# Tuning a nanobody against a fungal dehydrogenase domain

The target was a protein from Agaricomycetes fungi, annotated as containing a putative C-terminal domain of an NAD-binding phosphogluconate dehydrogenase. The starting design was a 118-residue nanobody that sat on a mostly helical patch of it.

Target sequence: MSYAGLSKGITGLFITIILAAHANSPATSEALLQELNDSQPELLARIIRTVPAMIPKAYRWVGEMEEIAGFVGGGEGEIYQGMAKVFGRVEASVATGNDDVERLQEFVEAAKRRKGI

Starting nanobody: EVQLQASGGGLVQPGGSLRLSCAASGITSKIHMMSWYRQAPGKQREVVATILSIGETGYQDSVEGRFTISRDMAKNTVYLQMNSLKPEDTAVYFCNARWRDEDQTEYWGQGTQVTVSS

Folding the sequences together gives this model.
């Protein structure tokens, strides 16, 4: 329970900030990518690996985040209720074909180009 | 295990509005996601809007801003408010429910016709 909360919670933060940066502007998205590449290359590598792998699994992770929210409890459990909504957003994007999944994939591809892979 | 009854279709002029309803009955506590699909003549059925049991919603890009999906928890009913309708929205609209299970078991309602013509 607790490891999945950390591991999947980290992926949820990646999704959240990638999509928020894109919604702000393409320039904000590029700045996020550049800063990760400069200051946090291990996190960028993790984004490249885990975000694409998560997309087809997001539907299962919604329920897992709800369970972890109950495990954590109280006000801190709200972190994981928010994570359930993050993965629900991805699930809804897979179902509708809307741009959210495309934006995540585009960020990952841009990240791969920065790393030469 | 789940029965879905869709209603609310009709004929409207461009720019008009319609509200579709989908009432669920049976074992509704396992429903994880409810969606509206549509199928125009000669085209594949496509997802229009979805709402998860946790309240998160999603929309196909072509309808975002014009359509709103919502749910009445007391009535186990999902609604699709369709505003600013265009001729390309003409289709049979279907309600779908997915259970929270490994197979993502699906249930379908009968279609309701929406026709947008000048």
């Amino acid at each position: 329970m607790s490891y999945a909360g950390l591991s999947k919670g980290i992926t949820g933060l990646f999704i959240t900030i990638i999509l928020a940066a894109h919604a702000n502007s393409p320039a904000t998205s590029e700045a996020l990518l550049q800063e990760l590449n400069d200051s946090q290359p291990e996190l960028l590598a993790r984004i490249i690996r885990t975000v694409p792998a998560m997309i087809p699994k997001a539907y299962r992770w919604v329920g897992e985040m709800e369970e972890i929210a109950g495990f954590v409890g109280g006000g801190e459990g709200e972190i994981y209720q928010g994570m359930a909504k993050v993965f629900g957003r991805v699930e809804a994007s897979v179902a509708t074909g809307n741009d959210d999944v495309e934006r995540l994939q585009e960020f990952v591809e841009a990240a791969k180009r920065r790393k030469g892979i | 295990e789940v029965q879905l009854q869709a209603s609310g279709g009709g004929l409207v002029q461009p720019g008009g509005s319609l509200r579709l309803s989908c009432a669920a009955s049976g074992i509704t506590s396992k429903i994880h996601m409810m969606s509206w699909y549509r199928q125009a003549p000669g085209k594949q059925r496509e997802v229009v809007a979805t709402i998860l049991s946790i309240g998160e919603t999603g929309y196909q890009d072509s309808v975002e801003g014009r359509f709103t999906i919502s749910r009445d928890m007391a009535k186990n009913t999902v609604y699709l408010q369709m505003n600013s309708l265009k001729p390309e929205d003409t289709a049979v609209y279907f309600c779908n429910a997915r259970w929270r299970d490994e197979d993502q078991t699906e249930y379908w309602g009968q279609g309701t016709q929406v026709t947008v013509s000048s």

Every structure and effect described here was computed, and none was measured. Residues are numbered sequentially along each chain, with no antibody numbering scheme.

In the starting model, the binder's CDR2 lay across the target's helices. T50 rested on target A92 and T96, L52 on G88, I54 on V62, E66, A84 and K85, and E56 on G88 and R89. Binder Y59 made a backbone hydrogen bond to the target's loop residue N98.

From CDR1, H32 touched target V62 and hydrogen-bonded to E91, while M33 lay against E91 and A95. From CDR3, R100 formed a salt bridge with target E66, and Q104 met the target's own Y59. In the framework, V47 touched target A95 and T96, and D61 touched N98 near the like-charged D99.

A script chose the substitutions, and each round was built on and compared with the working design, the best one so far.

## Round 1: T50Y + I54E + Y59Q

With T50Y + I54E + Y59Q in place, the target was predicted to be engaged worse than by the starting design. The variant had no reliable pose, so its contacts were unknown. A ring may have crowded target A92 and T96, or the new glutamate may have been repelled by target E66. With three changes together, neither idea was tested alone.

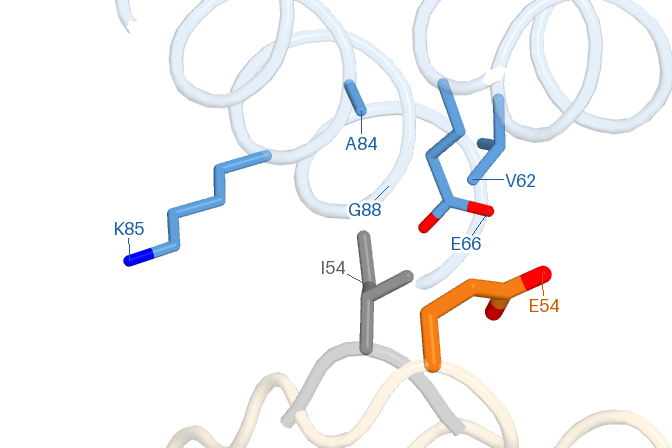
I54E near target V62, E66, A84, K85 and G88, with the old side chain in gray, the new one in orange and target residues in blue. Each close-up shows one of several predicted models, with close polar atoms joined by dashes; the discussion ignores those that don't recur across predictions.

## Round 2: I54F

I54F, placed in the working design, shifted predicted binding unfavorably. Isoleucine had nestled among target V62, E66, A84 and K85, but the phenylalanine variant could not be placed with confidence. Both side chains are hydrophobic, which suggests a problem of size or shape.

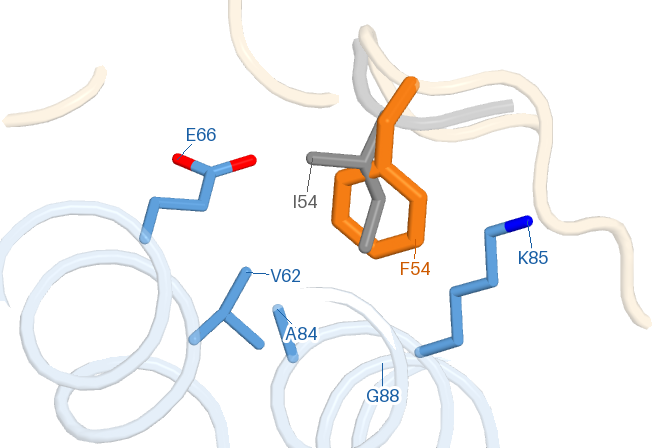
I54F with target V62, E66, A84, K85 and G88.

## Round 3: T28I + E56Y + E102P

Against the working design, T28I + E56Y + E102P came out worse in the prediction and gave no dependable pose. T28 in CDR1 had made no steady contact, and E102 in CDR3 had only grazed target Y59. E56 had lain against target G88 and R89, so losing an acid beside that arginine was a plausible cost, though proline could also have distorted CDR3.

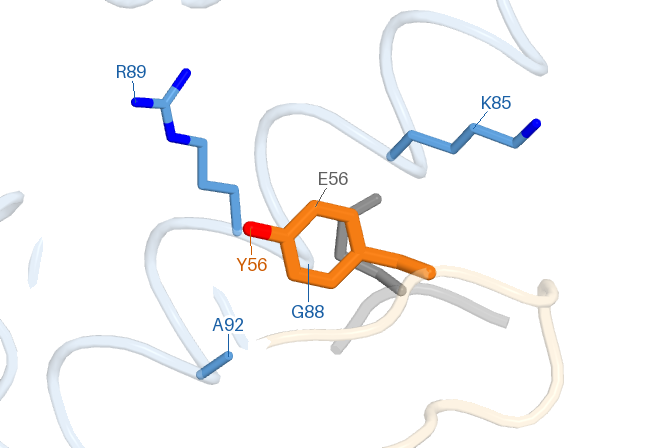
E56Y with target K85, G88, R89 and A92.

## Round 4: I54V

For this binder, I54V was predicted to be binding-neutral and was not kept. Valine still touched target V62 and E66 but no longer reached A84 and K85. It is branched like isoleucine and one carbon smaller, and the site apparently tolerated that trimming.

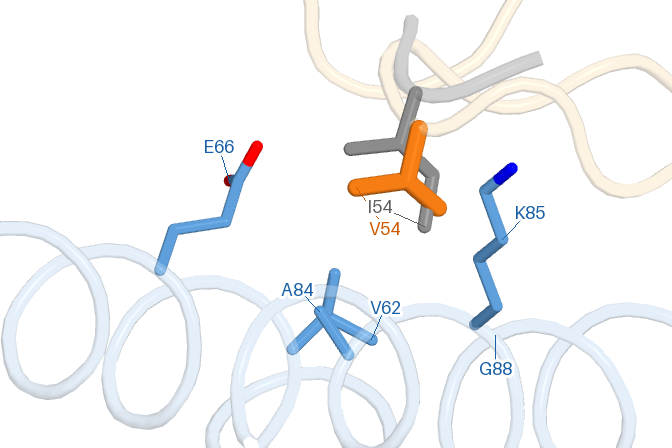
I54V with target V62, E66, A84, K85 and G88.

## Round 5: T50N + I54M

With T50N + I54M in place, modelled engagement was poorer than for the working design, and the pose was uncertain. Both substitutions removed a β-branched side chain, one that forks right next to the backbone. That compact shape may have suited target A92 and T96 at position 50, or the patch around target V62 at position 54.

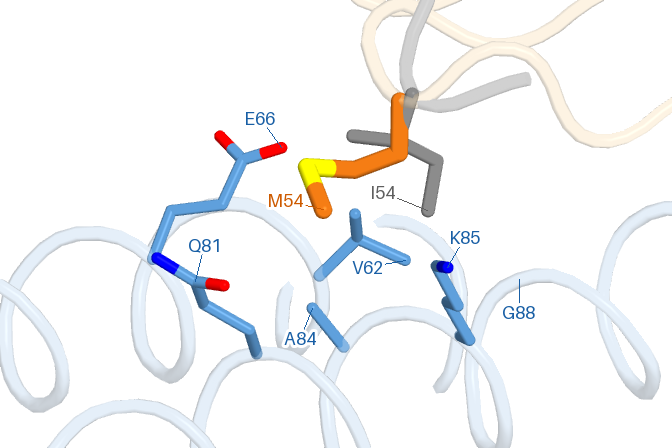
I54M with target V62, E66, Q81, A84, K85 and G88.

## Round 6: M34T + W99D + E102D

Adding M34T + W99D + E102D left predicted binding about where it was, and the set was not kept. Binder positions 34 in CDR1 and 99 in CDR3 made no steady contact before or after, and D102 brushed target Y59 as lightly as E102 had. Even large chemical changes seemed to matter little at the margins.

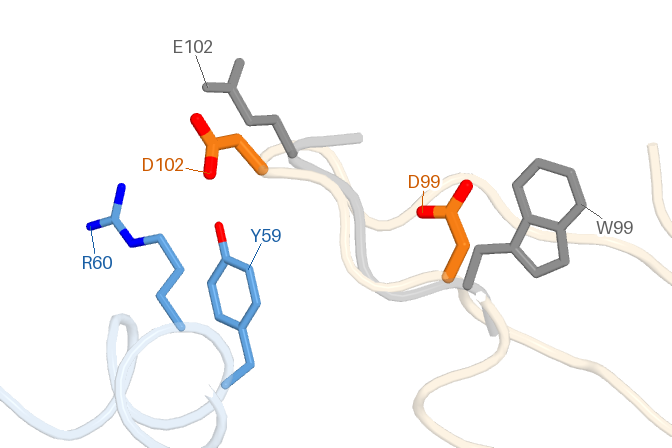
E102D and W99D with target Y59 and R60.

## Round 7: M33K + G58L

The prediction for M33K + G58L was worse than for the working design, with no trustworthy pose. M33 had rested on target E91 and A95, and a lysine might have complemented the glutamate. However, G58 in CDR2 had skimmed target A92, T96 and N98, where leucine may not have had room. The two effects could not be separated.

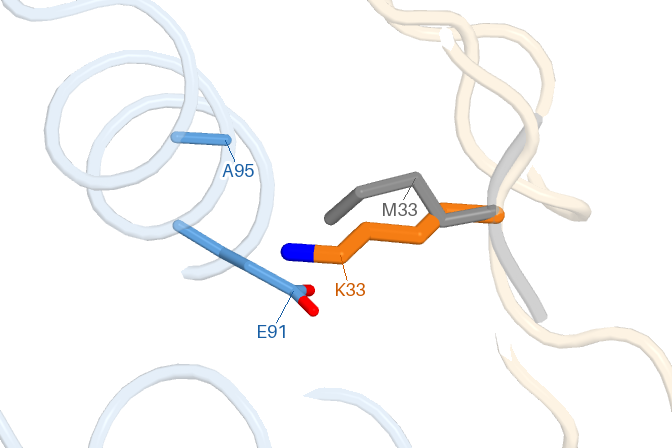
M33K with target E91 and A95, the variant laid onto the earlier design's pose.

## Round 8: Y59F

Y59F was neutral for predicted binding and was set aside. The backbone hydrogen bond to target N98 survived, suggesting that the tyrosine hydroxyl was dispensable. Elsewhere, binder H32 lost contact with target V62 and binder Q104 with target Y59, at no apparent cost.

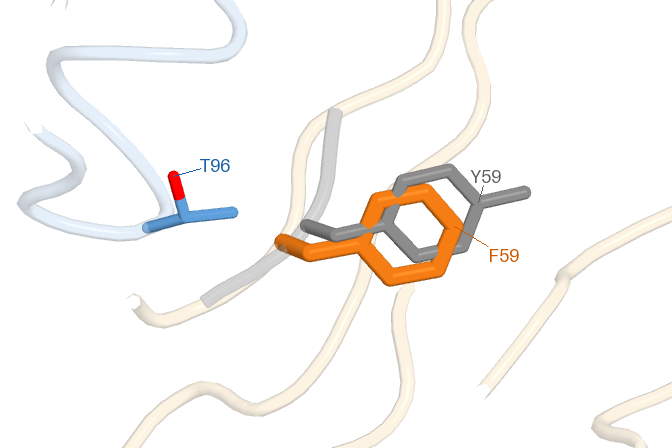
Binder Y59F with target T96.

## Round 9: G58D + Y59N + D101G

With G58D + Y59N + D101G in place, the target was expected to be held less well than by the working design. No convincing pose emerged. Binder D101 in CDR3 had made no steady contact, whereas G58 and Y59 had both been close to target N98. Replacing the glycine may have crowded that edge or strained CDR2, though the cause was not isolated.

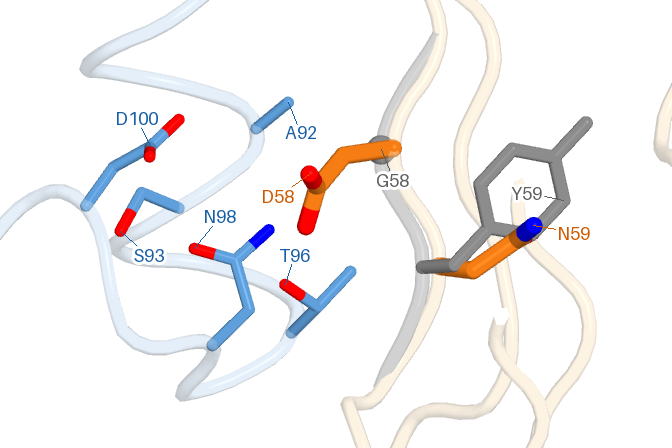
G58D and Y59N with target A92, S93, T96, N98 and D100, the variant laid onto the earlier design's pose.

## Round 10: Y59I

Y59I shifted predicted binding favorably and became part of the working design. The backbone hydrogen bond to target N98 disappeared, and isoleucine only brushed T96 and N98. Binder E56, meanwhile, gained a contact with target K85. The local contacts did not explain the gain, although CDR2 may have settled a little differently.

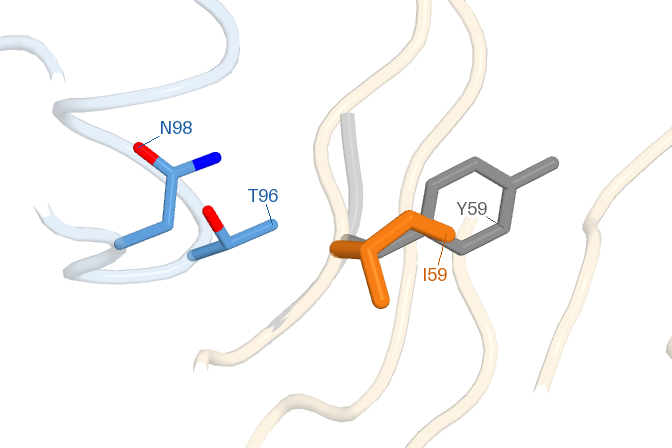
Binder Y59I with target T96 and N98.

## Round 11: H32Y + T50L

Compared with the working design, H32Y + T50L was predicted to be far worse and had no reliable pose. Histidine had hydrogen-bonded to target E91, and the longer tyrosine may have been unable to keep that geometry. Leucine also added bulk where threonine had met target A92 and T96. Either could have accounted for the drop.

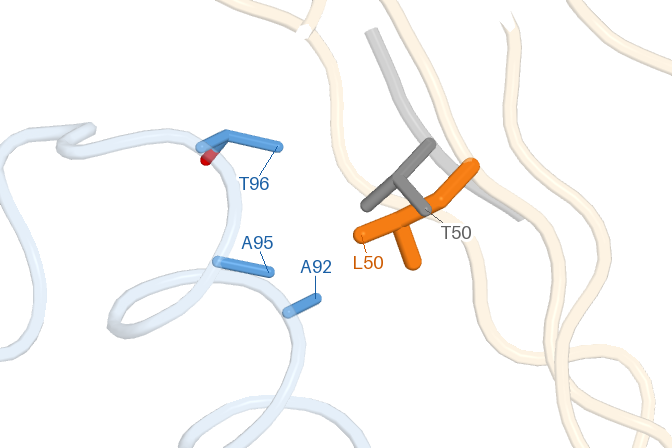
T50L with target A92, A95 and T96.

## Round 12: L52Y + G58W

For this binder, L52Y + G58W was predicted to hinder binding severely, and the complex could not be modelled with confidence. L52 had been lying on target G88, E91 and A92, with G58 just grazing A92, T96 and N98. Two large rings probably needed more room than this close approach allowed.

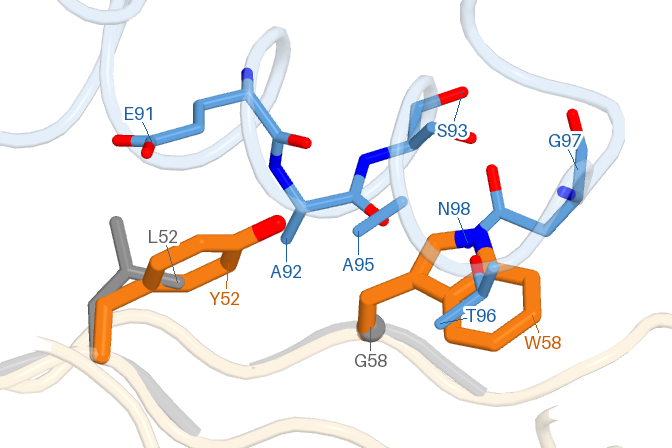
L52Y and G58W with target E91, A92, S93, A95, T96, G97 and N98, the variant laid onto the earlier design's pose.

## Round 13: T50V

With T50V in place, the target was predicted to be engaged better than by the working design, and the substitution was carried forward. Valine kept the contacts with target A92 and T96. It has nearly threonine's shape, with a methyl in place of the hydroxyl, and probably suited the methyl groups of those residues better. The gain came even though binder L52 lost contact with target A92, and binder E56 with K85.

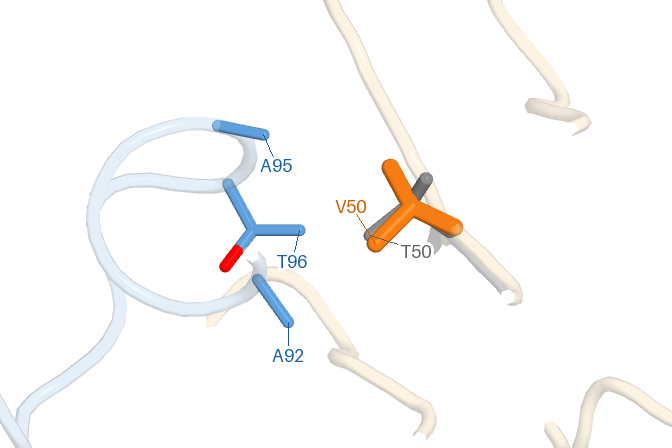
T50V with target A92, A95 and T96.

## Round 14: L52F

Placing L52F in the working design shifted predicted binding sharply for the worse and left the pose unresolved. Leucine had rested on target G88 and E91. A glycine in a helix lets a partner come very close to the backbone, and a rigid ring probably could not fit at that distance.

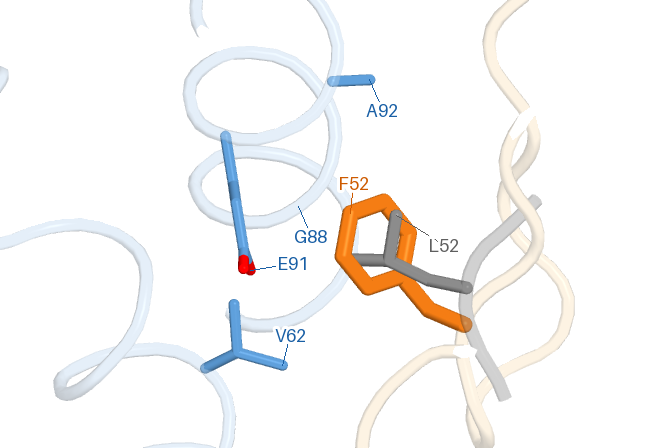
L52F with target V62, G88, E91 and A92.

## Round 15: H32S + V50L + I59L

The computed result for H32S + V50L + I59L was far worse than for the working design, with no dependable pose. Serine may have been too short to keep histidine's hold on target V62 and E91, and leucine too large for valine's place on A92 and T96. Binder I59 had made only glancing contacts. As in round 11, positions 32 and 50 changed together, so the blame could not be divided.

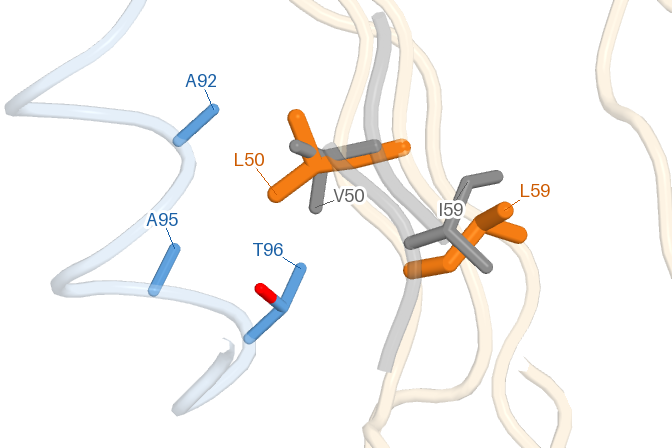
V50L and I59L with target A92, A95 and T96.

## Round 16: M33R + L52I + T57S

M33R + L52I + T57S was predicted to help binding, and all three were carried forward. Arginine traded methionine's packing on target E91 and A95 for a salt bridge with E91. I52 touched E91 but no longer G88, and S57 in CDR2 grazed A92 as threonine had. Binder E56 regained target K85, while binder D61 lost N98. The new charge pair was an appealing explanation, but it was never tested alone.

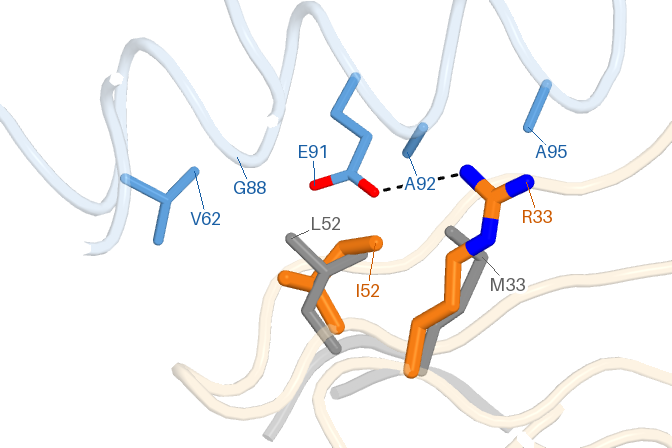
L52I and M33R with target V62, G88, E91, A92 and A95.

## Round 17: I54V + W99G

With I54V + W99G in place, modelled engagement was better than for the working design, and both were kept. This time valine retained the contacts with target V62, E66, A84 and K85, and binder I52 gained one with A92. Binder position 99 made no steady contact as either tryptophan or glycine. Since I54V had been neutral in round 4, the gain could have come from W99G, the changed surroundings or both.

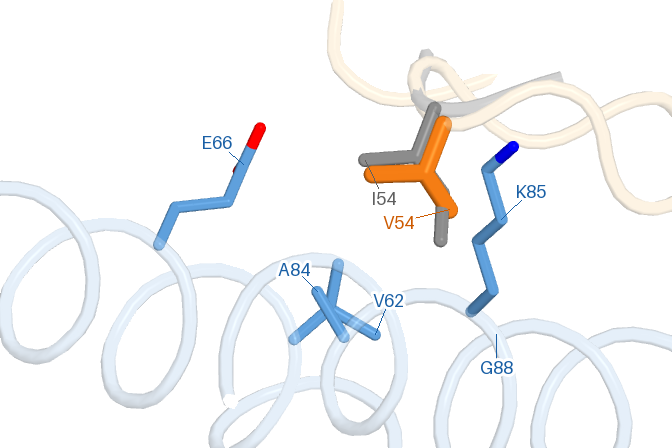
I54V with target V62, E66, A84, K85 and G88.

## Round 18: V50W

V50W, placed in the working design, moved predicted binding strongly in the unfavorable direction. Valine had been seated against target A92, A95 and T96, whereas the tryptophan variant had no credible pose. This single substitution suggested that the space was too tight for a large ring.

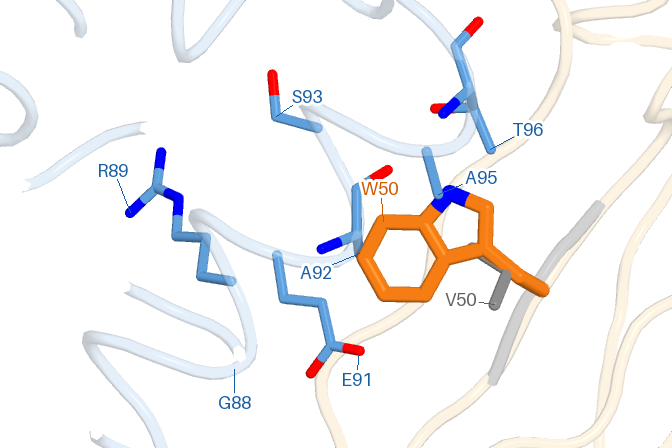
V50W with target G88, R89, E91, A92, S93, A95 and T96, the variant laid onto the earlier design's pose.

## Round 19: I52F + S57M

Against the working design, I52F + S57M was predicted to be far worse, and its placement was uncertain. I52 had been lying on target G88, E91 and A92, with S57 lightly touching A92. Phenylalanine at position 52 had been costly alone in round 14, making it the likelier cause, though methionine may have contributed.

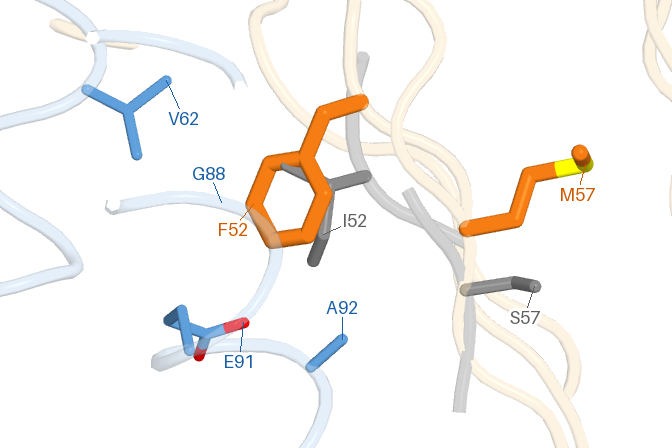
I52F and S57M with target V62, G88, E91 and A92.

## The final design

The best design was the one from round 17, carrying M33R + T50V + L52I + I54V + T57S + Y59I + W99G. Its predicted binding was far better than that of the start, and its interface was modelled with confidence.

Final nanobody: EVQLQASGGGLVQPGGSLRLSCAASGITSKIHRMSWYRQAPGKQREVVAVIISVGESGIQDSVEGRFTISRDMAKNTVYLQMNSLKPEDTAVYFCNARGRDEDQTEYWGQGTQVTVSS

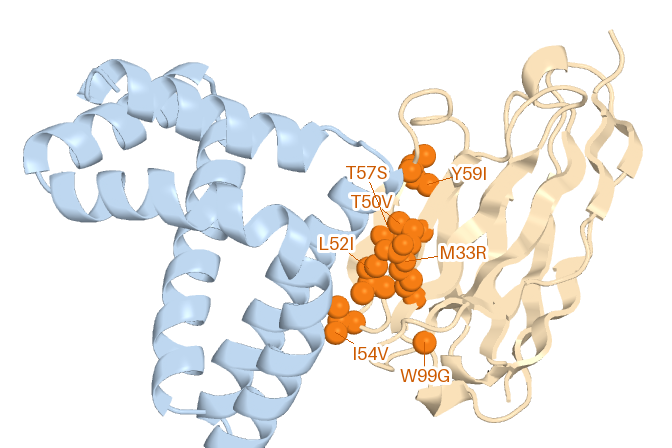
The whole final complex, with the target in pale blue, the binder in pale orange and side chains that differ from the start as orange spheres.

## What this target wants

The predictions favored compact, branched, nonpolar side chains at the center of CDR2. Binder V50 covered target A92, A95 and T96, I52 covered G88, E91 and A92, and V54 covered V62, E66, A84 and K85. Isoleucine also served at position 54. At the edge, binder position 59 did better with isoleucine than with tyrosine, despite making little contact.

Around this center, the favored design placed complementary polar groups. Binder H32 and R33 met target E91 with a hydrogen bond and a salt bridge, R100 paired with target E66, and E56 lay beside target K85 and R89. These roles rested mainly on the modelled contacts, since none of the positions was changed alone. The same held for the supporting contacts of binder V47 with target T96 and binder Q104 with target Y59.

Above all, the predictions argued against aromatic bulk at binder positions 50, 52 and 54, where single substitutions each lowered predicted binding. More tentatively, they favored leaving binder H32 and G58 alone, as every variant that replaced either fared worse, always alongside other changes.